# Shaping a nanobody against acetaldehyde dehydrogenase

Our target was acetaldehyde dehydrogenase from Pseudomonadota, possibly just one domain of it: MPDRVVFTPSALALTRRLRETFGPLIFHLSGGCCEGSAPMCFRQSDFRVGAQDVRLGMIEGCPFYVGPAQFNYWACCQLTVDVTTDGGDSFSLEAAEGVRFIVRSRLFTDEEVAELEAAGPPPAGPIGPRPTAV

Our starting nanobody, numbered sequentially along the chain: QVQLVETGGGLVQAGGSLRLSCATSGFTFRLLPVGWYRQAPGKERELVASIGPYGSTDYADSVKGRFTISRDNAKNTISLEMNSLKPDDTAVYYCNILAPPLPELDNWGQGTQVTVSS

Backbone model:
């Protein structure tokens, strides 16, 4: 079964550095539509997953979520997370390194679509007991 | 090349019903968000109903409760059941992908004319 979200080598390297600095991470793609939307990276302890947020995958043990409206838009696409130096101010953790996570997309092939349909929709909401607020 | 074919339009009296159908060649609707749009003469095209990849639906207020969108992934078709039709529903109706992630999916068919007489 194909992954719904993948990270480039540079995005993986950045993720590993951020985990070392901040501990367990979570990614969330929300707000605006279109290719220009960027995922936000938070410490898991600082982010509350919504009941309808859809988990697209796990990256280096860090969950990647998308809002429900965004999932309806992106369900047919594999998302590739990359890194750019062309970002403005952000509350996302990677801003500390002067960079930004970005997203590119491609359509799944017919074979990939058949596999994803057979597997059913990705899980929504938090997976286990919610962590206590810090 | 993606092509969309709308069928099922016609002339109907107010209060009547029609069922529109949308088929495609060159791709499948599976996992795509799709919708029905309409365009009356001299007006902008508007979305009237949408259905998500796993079956969630949404409707414009002007058609809510009267129109029902559905999809049949096995037949690769999208349908719009229209009940209690009003003269204001007169338009050319089109199906399309709601917000295509790639430009090659942003094609329109010829549409199907729906005319509701008073």
């Amino acid at each position: 079964m194909p992954d719904r979200v993948v990270f480039t080598p540079s995005a993986l390297a950045l993720t590993r550095r951020l985990r070392e600095t901040f501990g367990p991470l979570i990614f969330h793609l929300s707000g605006g539509c279109c290719e220009g939307s960027a995922p936000m990276c938070f410490r898991q302890s600082d982010f509350r997953v919504g009941a309808q947020d859809v988990r697209l995958g796990m990256i280096e043990g860090c969950p990647f979520y998308v809002g429900p409206a965004q999932f309806n838009y992106w369900a047919c696409c594999q998302l590739t997370v990359d890194v750019t130096t062309d970002g403005g101010d952000s509350f996302s953790l990677e801003a500390a390194e002067g960079v930004r996570f970005i997203v590119r997309s491609r359509l799944f092939t017919d074979e990939e679509v058949a596999e994803l349909e057979a597997a059913g929709p990705p899980p929504a909401g938090p997976i286990g007991p919610r962590p206590t607020a810090v | 090349q993606v092509q969309l074919v709308e069928t099922g339009g016609g002339l109907v009296q107010a209060g009547g019903s029609l069922r529109l159908s949308c088929a495609t060649s060159g791709f499948t609707f599976r996992l795509l968000p799709v919708g029905w749009y309409r365009q009356a003469p001299g007006k902008e095209r508007e979305l009237v109903a949408s259905i998500g990849p796993y079956g969630s639906t949404d409707y414009a207020d002007s058609v809510k409760g009267r129109f029902t969108i559905s999809r049949d992934n096995a037949k690769n078709t999208i349908s719009l059941e229209m009940n209690s039709l009003k003269p204001d529903d007169t338009a050319v109706y089109y199906c399309n992908i709601l917000a295509p992630p790639l430009p090659e999916l942003d094609n329109w068919g010829q549409g199907t004319q729906v005319t509701v007489s008073s």

Every structure and binding outcome here was predicted by a model, and none was measured.

## P53A

Our first step, the P53A replacement in CDR2, was predicted to reduce affinity for the target. The proline had rested against target N72 and A75, on a helix. With alanine, the model could not place the nanobody reliably. Perhaps the ring both filled that spot and held the loop in shape. The starting design remained the incumbent.

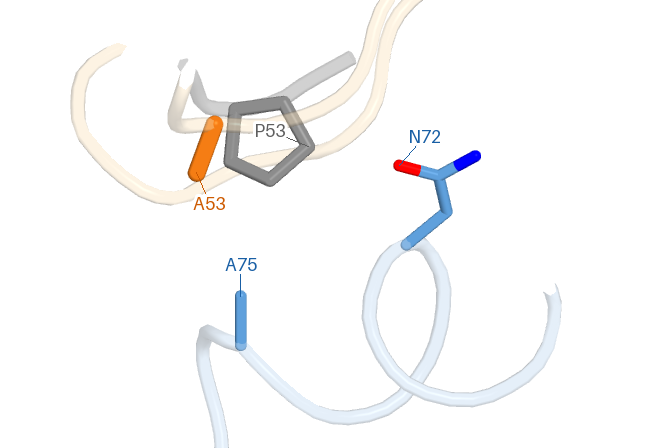
P53A beside target N72 and A75, with the old side chain in gray, the new one in orange and target residues in blue. Here and below, any dashes link polar atoms that lie close in one sampled model; the text goes by what most predictions agree on, which may be fewer bonds.

## S56G

Per the model, S56G, further along CDR2, probably impaired recognition of the target. Serine had only grazed target N72, yet glycine left the binding pose uncertain. So faint a contact hardly explains that, though glycine may have loosened the loop. We kept serine.

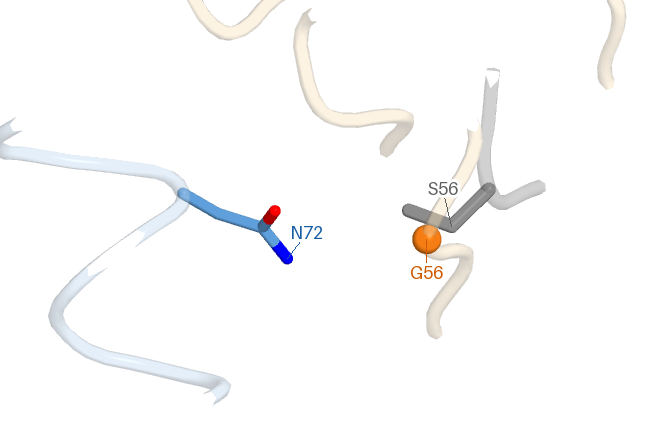
S56G near target N72.

## P101T

Predicted affinity after P101T, in CDR3, stood about level with that of the incumbent. Proline had lain against target C76 and C77, whereas threonine met C34 and W74. Nearby, binder P100 picked up target C33 and Y73, while binder A99 let go of Y73. The loop seemed to trade one set of contacts for another, and the incumbent stayed.

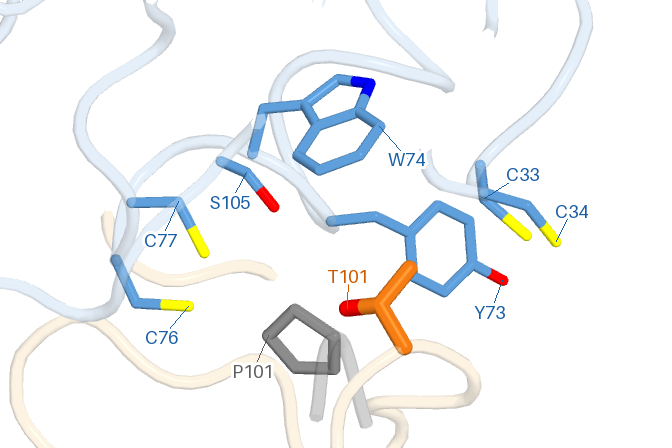
P101T with target C33, C34, Y73, W74, C76 and C77.

## R30W and P53Y

With R30W in CDR1 and P53Y in CDR2 applied together, modelled binding was reduced, and no dependable pose emerged. Binder R30 had lain along target V113 and E117, forming a salt bridge with the glutamate that tryptophan could not supply. Tyrosine, meanwhile, brought a large ring to the proline's place beside N72 and A75. Either could have done the damage, and we kept neither.

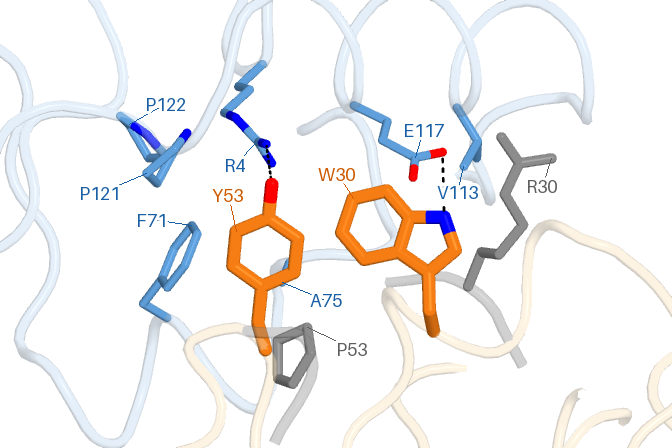
R30W and P53Y with target R4, F71, A75, V113, E117, P121 and P122.

## L102F

The L102F replacement in CDR3 was roughly neutral for predicted affinity. Both side chains leaned on L107, on a target strand, and binder L98 gained contact with target Y73. Apparently either hydrophobic residue could serve here, with no advantage from the extra bulk. Leucine stayed.

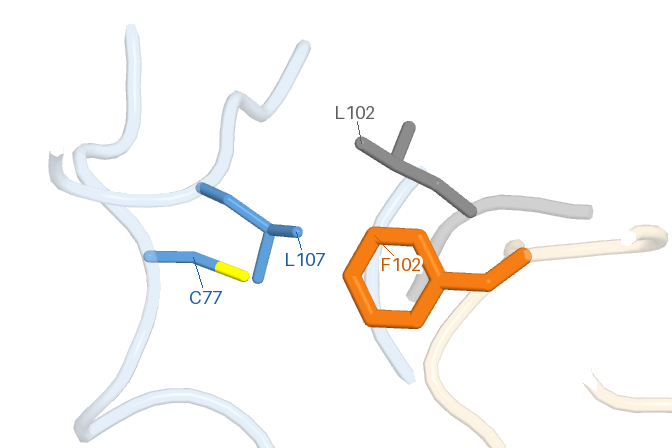
L102F beside target C77 and L107.

## P33I

According to the model, P33I in CDR1 probably left recognition intact. Isoleucine kept the proline's contact with target N72 and extended to Y73, which binder P100 now touched as well. Notice that added contacts did not amount to a better design. We left the incumbent alone.

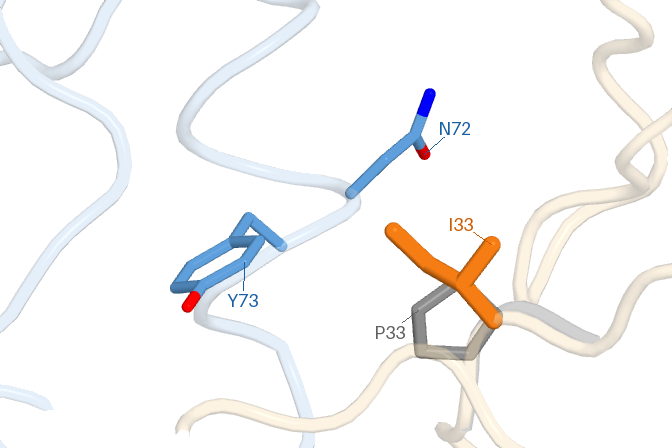
P33I against target N72 and Y73.

## G52K

Computed affinity after G52K, in CDR2, stood above that of the incumbent. Glycine had scarcely reached target N72, but lysine settled against it. No salt bridge appeared for the lysine, so its length may have mattered more than its charge.

CDR1 changed too. Binder F27 came against target D110 and V113, with a backbone hydrogen bond to D110, while binder L31 lost touch with target E117. This design became the incumbent.

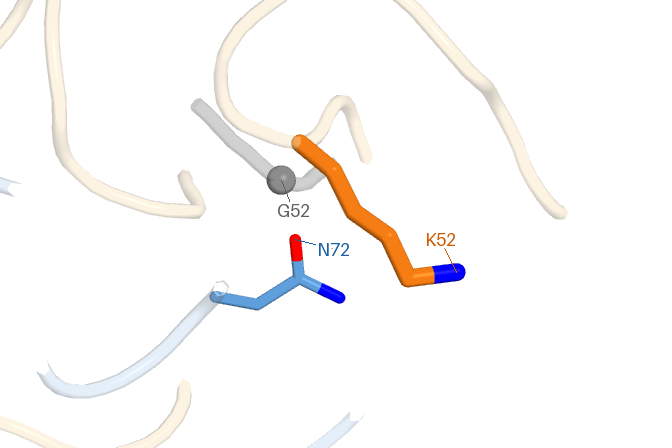
G52K beside target N72.

## L31R and Y54H

With L31R in CDR1 and Y54H in CDR2, predicted binding fell steeply, and the model found no convincing pose. Consider what those residues had been doing. L31 had sat among target A75, C76, V113 and L116, a largely nonpolar patch that would presumably suit arginine poorly. Y54 had lain against target F71, G120 and P121 and hydrogen bonded to R4 and the backbone of L116, a span the shorter histidine might not cover. We could not divide the blame, and both were dropped.

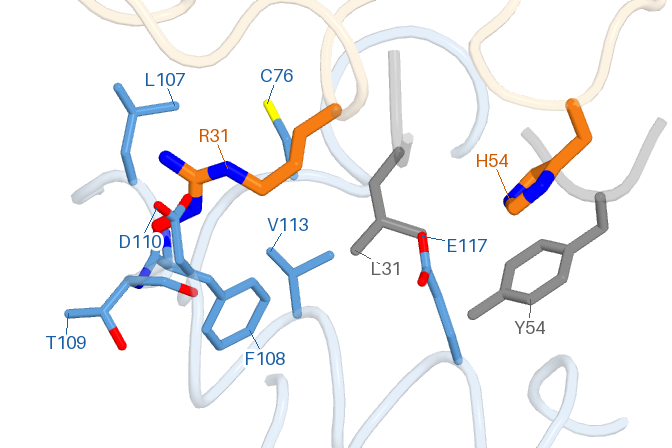
L31R and Y54H with target C76, L107, F108, T109, D110, V113 and E117.

## P33F

The P33F replacement in CDR1 was predicted to enhance affinity. Where proline had touched only target N72, phenylalanine also reached Y73. Binder L31 regained target E117, binder Y54 added a hydrogen bond to the backbone of target G120, and binder P100 met target W74. Binder F27 gave up its recent contacts.

Remember that isoleucine had reached the same target residues without benefit. The broad aromatic face may have seated the loops better, but K52 was now present too, so the comparison was imperfect. We carried F33 forward in the new incumbent.

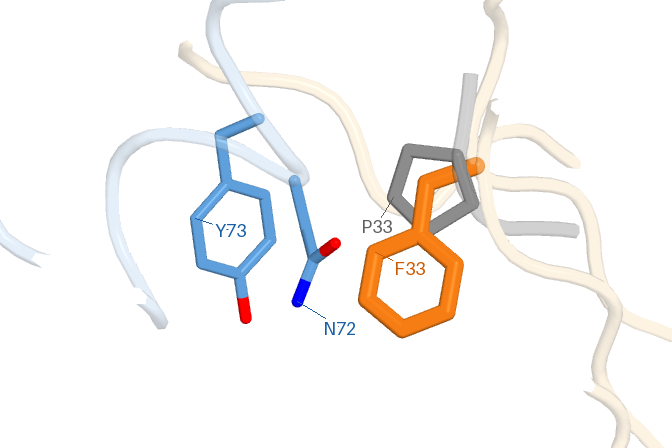
P33F against target N72 and Y73.

## Y54S

Per the model, Y54S in CDR2 probably impaired recognition severely, leaving no trustworthy pose. Here we saw the tyrosine replaced on its own. It had covered target F71, G120 and P121 while hydrogen bonding to R4 and the backbones of L116 and G120. Serine offered a hydroxyl too, but presumably lacked both the reach and the ring surface. Tyrosine stayed.

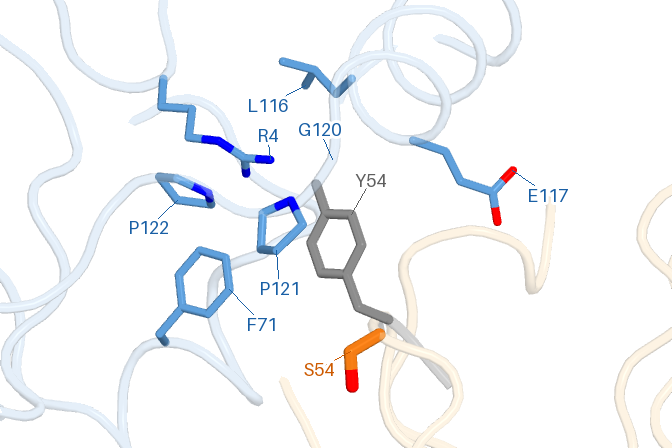
Y54S laid onto the earlier design's pose, with target R4, F71, L116, E117, G120, P121 and P122.

## R30K

Predicted affinity after R30K, in CDR1, stood below that of the incumbent. Lysine preserved the salt bridge to target E117 and the contact with V113, but missed A114, which arginine had touched. So positive charge alone seemed insufficient, and arginine's broad, flat tip may have fitted this helix better. We retained R30.

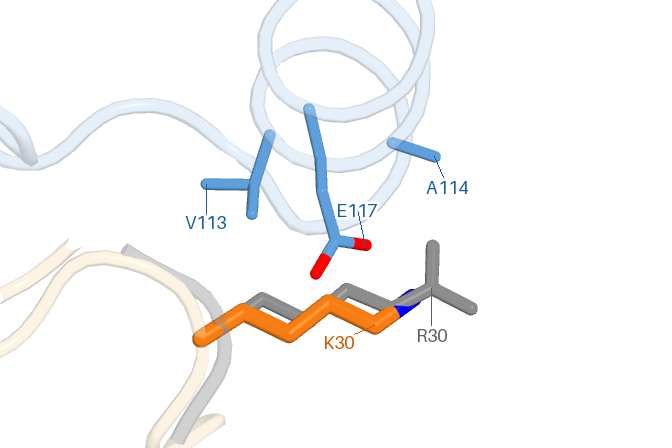
R30K beside target V113, A114 and E117.

## F33M and Y54N

With F33M in CDR1 and Y54N in CDR2 in place, binding was expected to be greatly reduced, and the pose could not be pinned down. Flexible methionine replaced the ring against target N72 and Y73, while short, polar asparagine replaced the one against F71, G120 and P121. Given the serine result, losing Y54 might have sufficed, so we learned little about methionine. The incumbent stood.

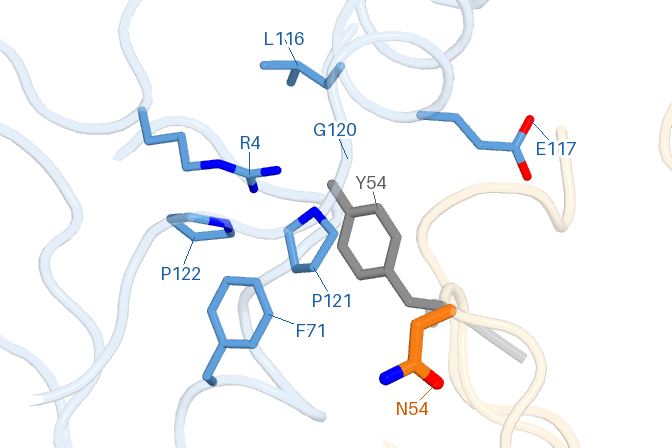
Y54N laid onto the earlier design's pose, with target R4, F71, L116, E117, G120, P121 and P122.

## P53L

The P53L replacement in CDR2 sharply reduced predicted affinity. Proline's contacts with target N72 and A75 again gave way to an uncertain pose. Smaller alanine and larger leucine had now both fared poorly, as had the pair containing tyrosine. That suggested a need for proline's particular shape or backbone constraint, and we kept it.

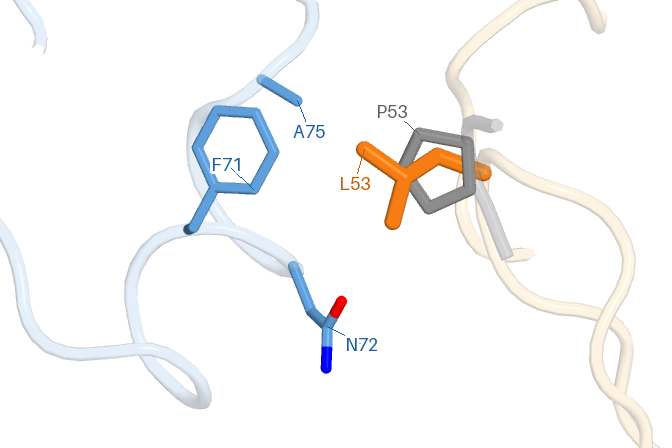
P53L near target F71, N72 and A75.

## L31W

In the model's view, L31W in CDR1 probably weakened recognition a great deal. Leucine had nestled against target C76, V113 and E117, and with tryptophan no credible pose was found. Being hydrophobic was apparently not enough. Tryptophan, like the arginine tried earlier, may simply have been too large for the space. L31 remained.

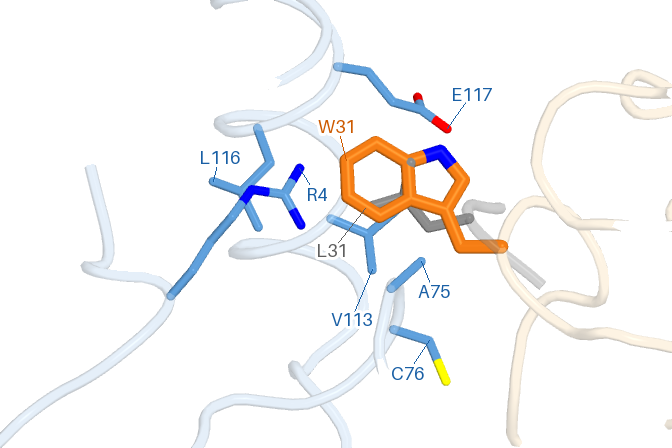
L31W among target R4, A75, C76, V113, L116 and E117.

## L98I and P100G

Computed affinity after L98I and P100G, both in CDR3, stood above that of the incumbent. Leucine had only brushed target Y73, and isoleucine made no consistent contact. At position 100, proline's contact with target W74 gave way to a hydrogen bond from the glycine backbone to Y73. Binder P101 also gained contact with target Y73 and C77.

Glycine frees the backbone and exposes an amide hydrogen that proline lacks, which could explain the new fit. But neither replacement was tried alone, so the credit belonged to the pair, and we kept both.

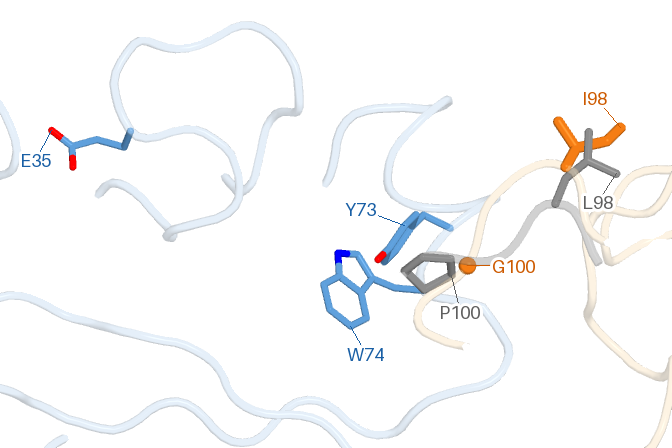
L98I and P100G with target E35, Y73 and W74.

## The resulting design

The best design overall carried P33F, G52K, L98I and P100G. It was predicted to bind far better than the start, with a confidently modelled interface.

Its sequence: QVQLVETGGGLVQAGGSLRLSCATSGFTFRLLFVGWYRQAPGKERELVASIKPYGSTDYADSVKGRFTISRDNAKNTISLEMNSLKPDDTAVYYCNIIAGPLPELDNWGQGTQVTVSS

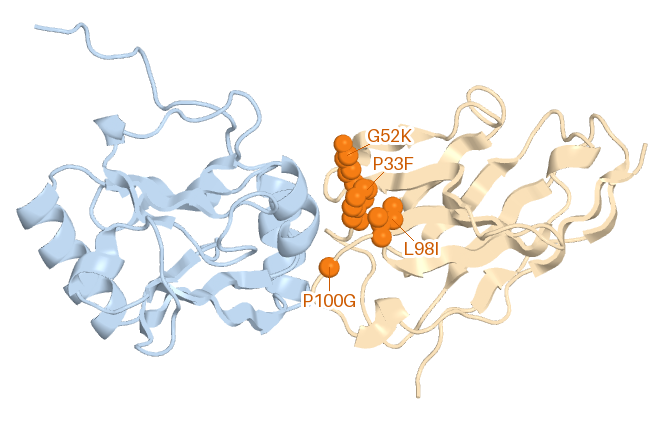
The whole final complex, with the target in pale blue, the binder in pale orange and side chains that differ from the start as orange spheres.

## What this target wants from a binder

So what did the predictions favor? Along the target helix bearing V113, L116 and E117, they favored arginine at binder position 30, for a salt bridge with close packing, and a medium-sized hydrophobic leucine at 31, which also reached A75 and C76. At 54 they favored tyrosine, combining ring contact against target F71 and P121 with hydrogen bonds to R4 and the target backbone. Framework N73 of the binder also hydrogen bonded to target E117.

Around target N72, they favored an aromatic phenylalanine at 33, a long lysine at 52 and a compact, rigid proline at 53. In CDR3, they favored glycine at 100, paired with isoleucine at 98, with its backbone hydrogen bonding to target Y73. Position 101 tolerated proline or threonine, and 102 accepted leucine or phenylalanine against target L107.

The predictions argued against shortening Y54, enlarging L31, replacing P53, exchanging R30 even for lysine, or putting glycine at 56. They favored preserving those residues and refining the fit around target N72 and Y73.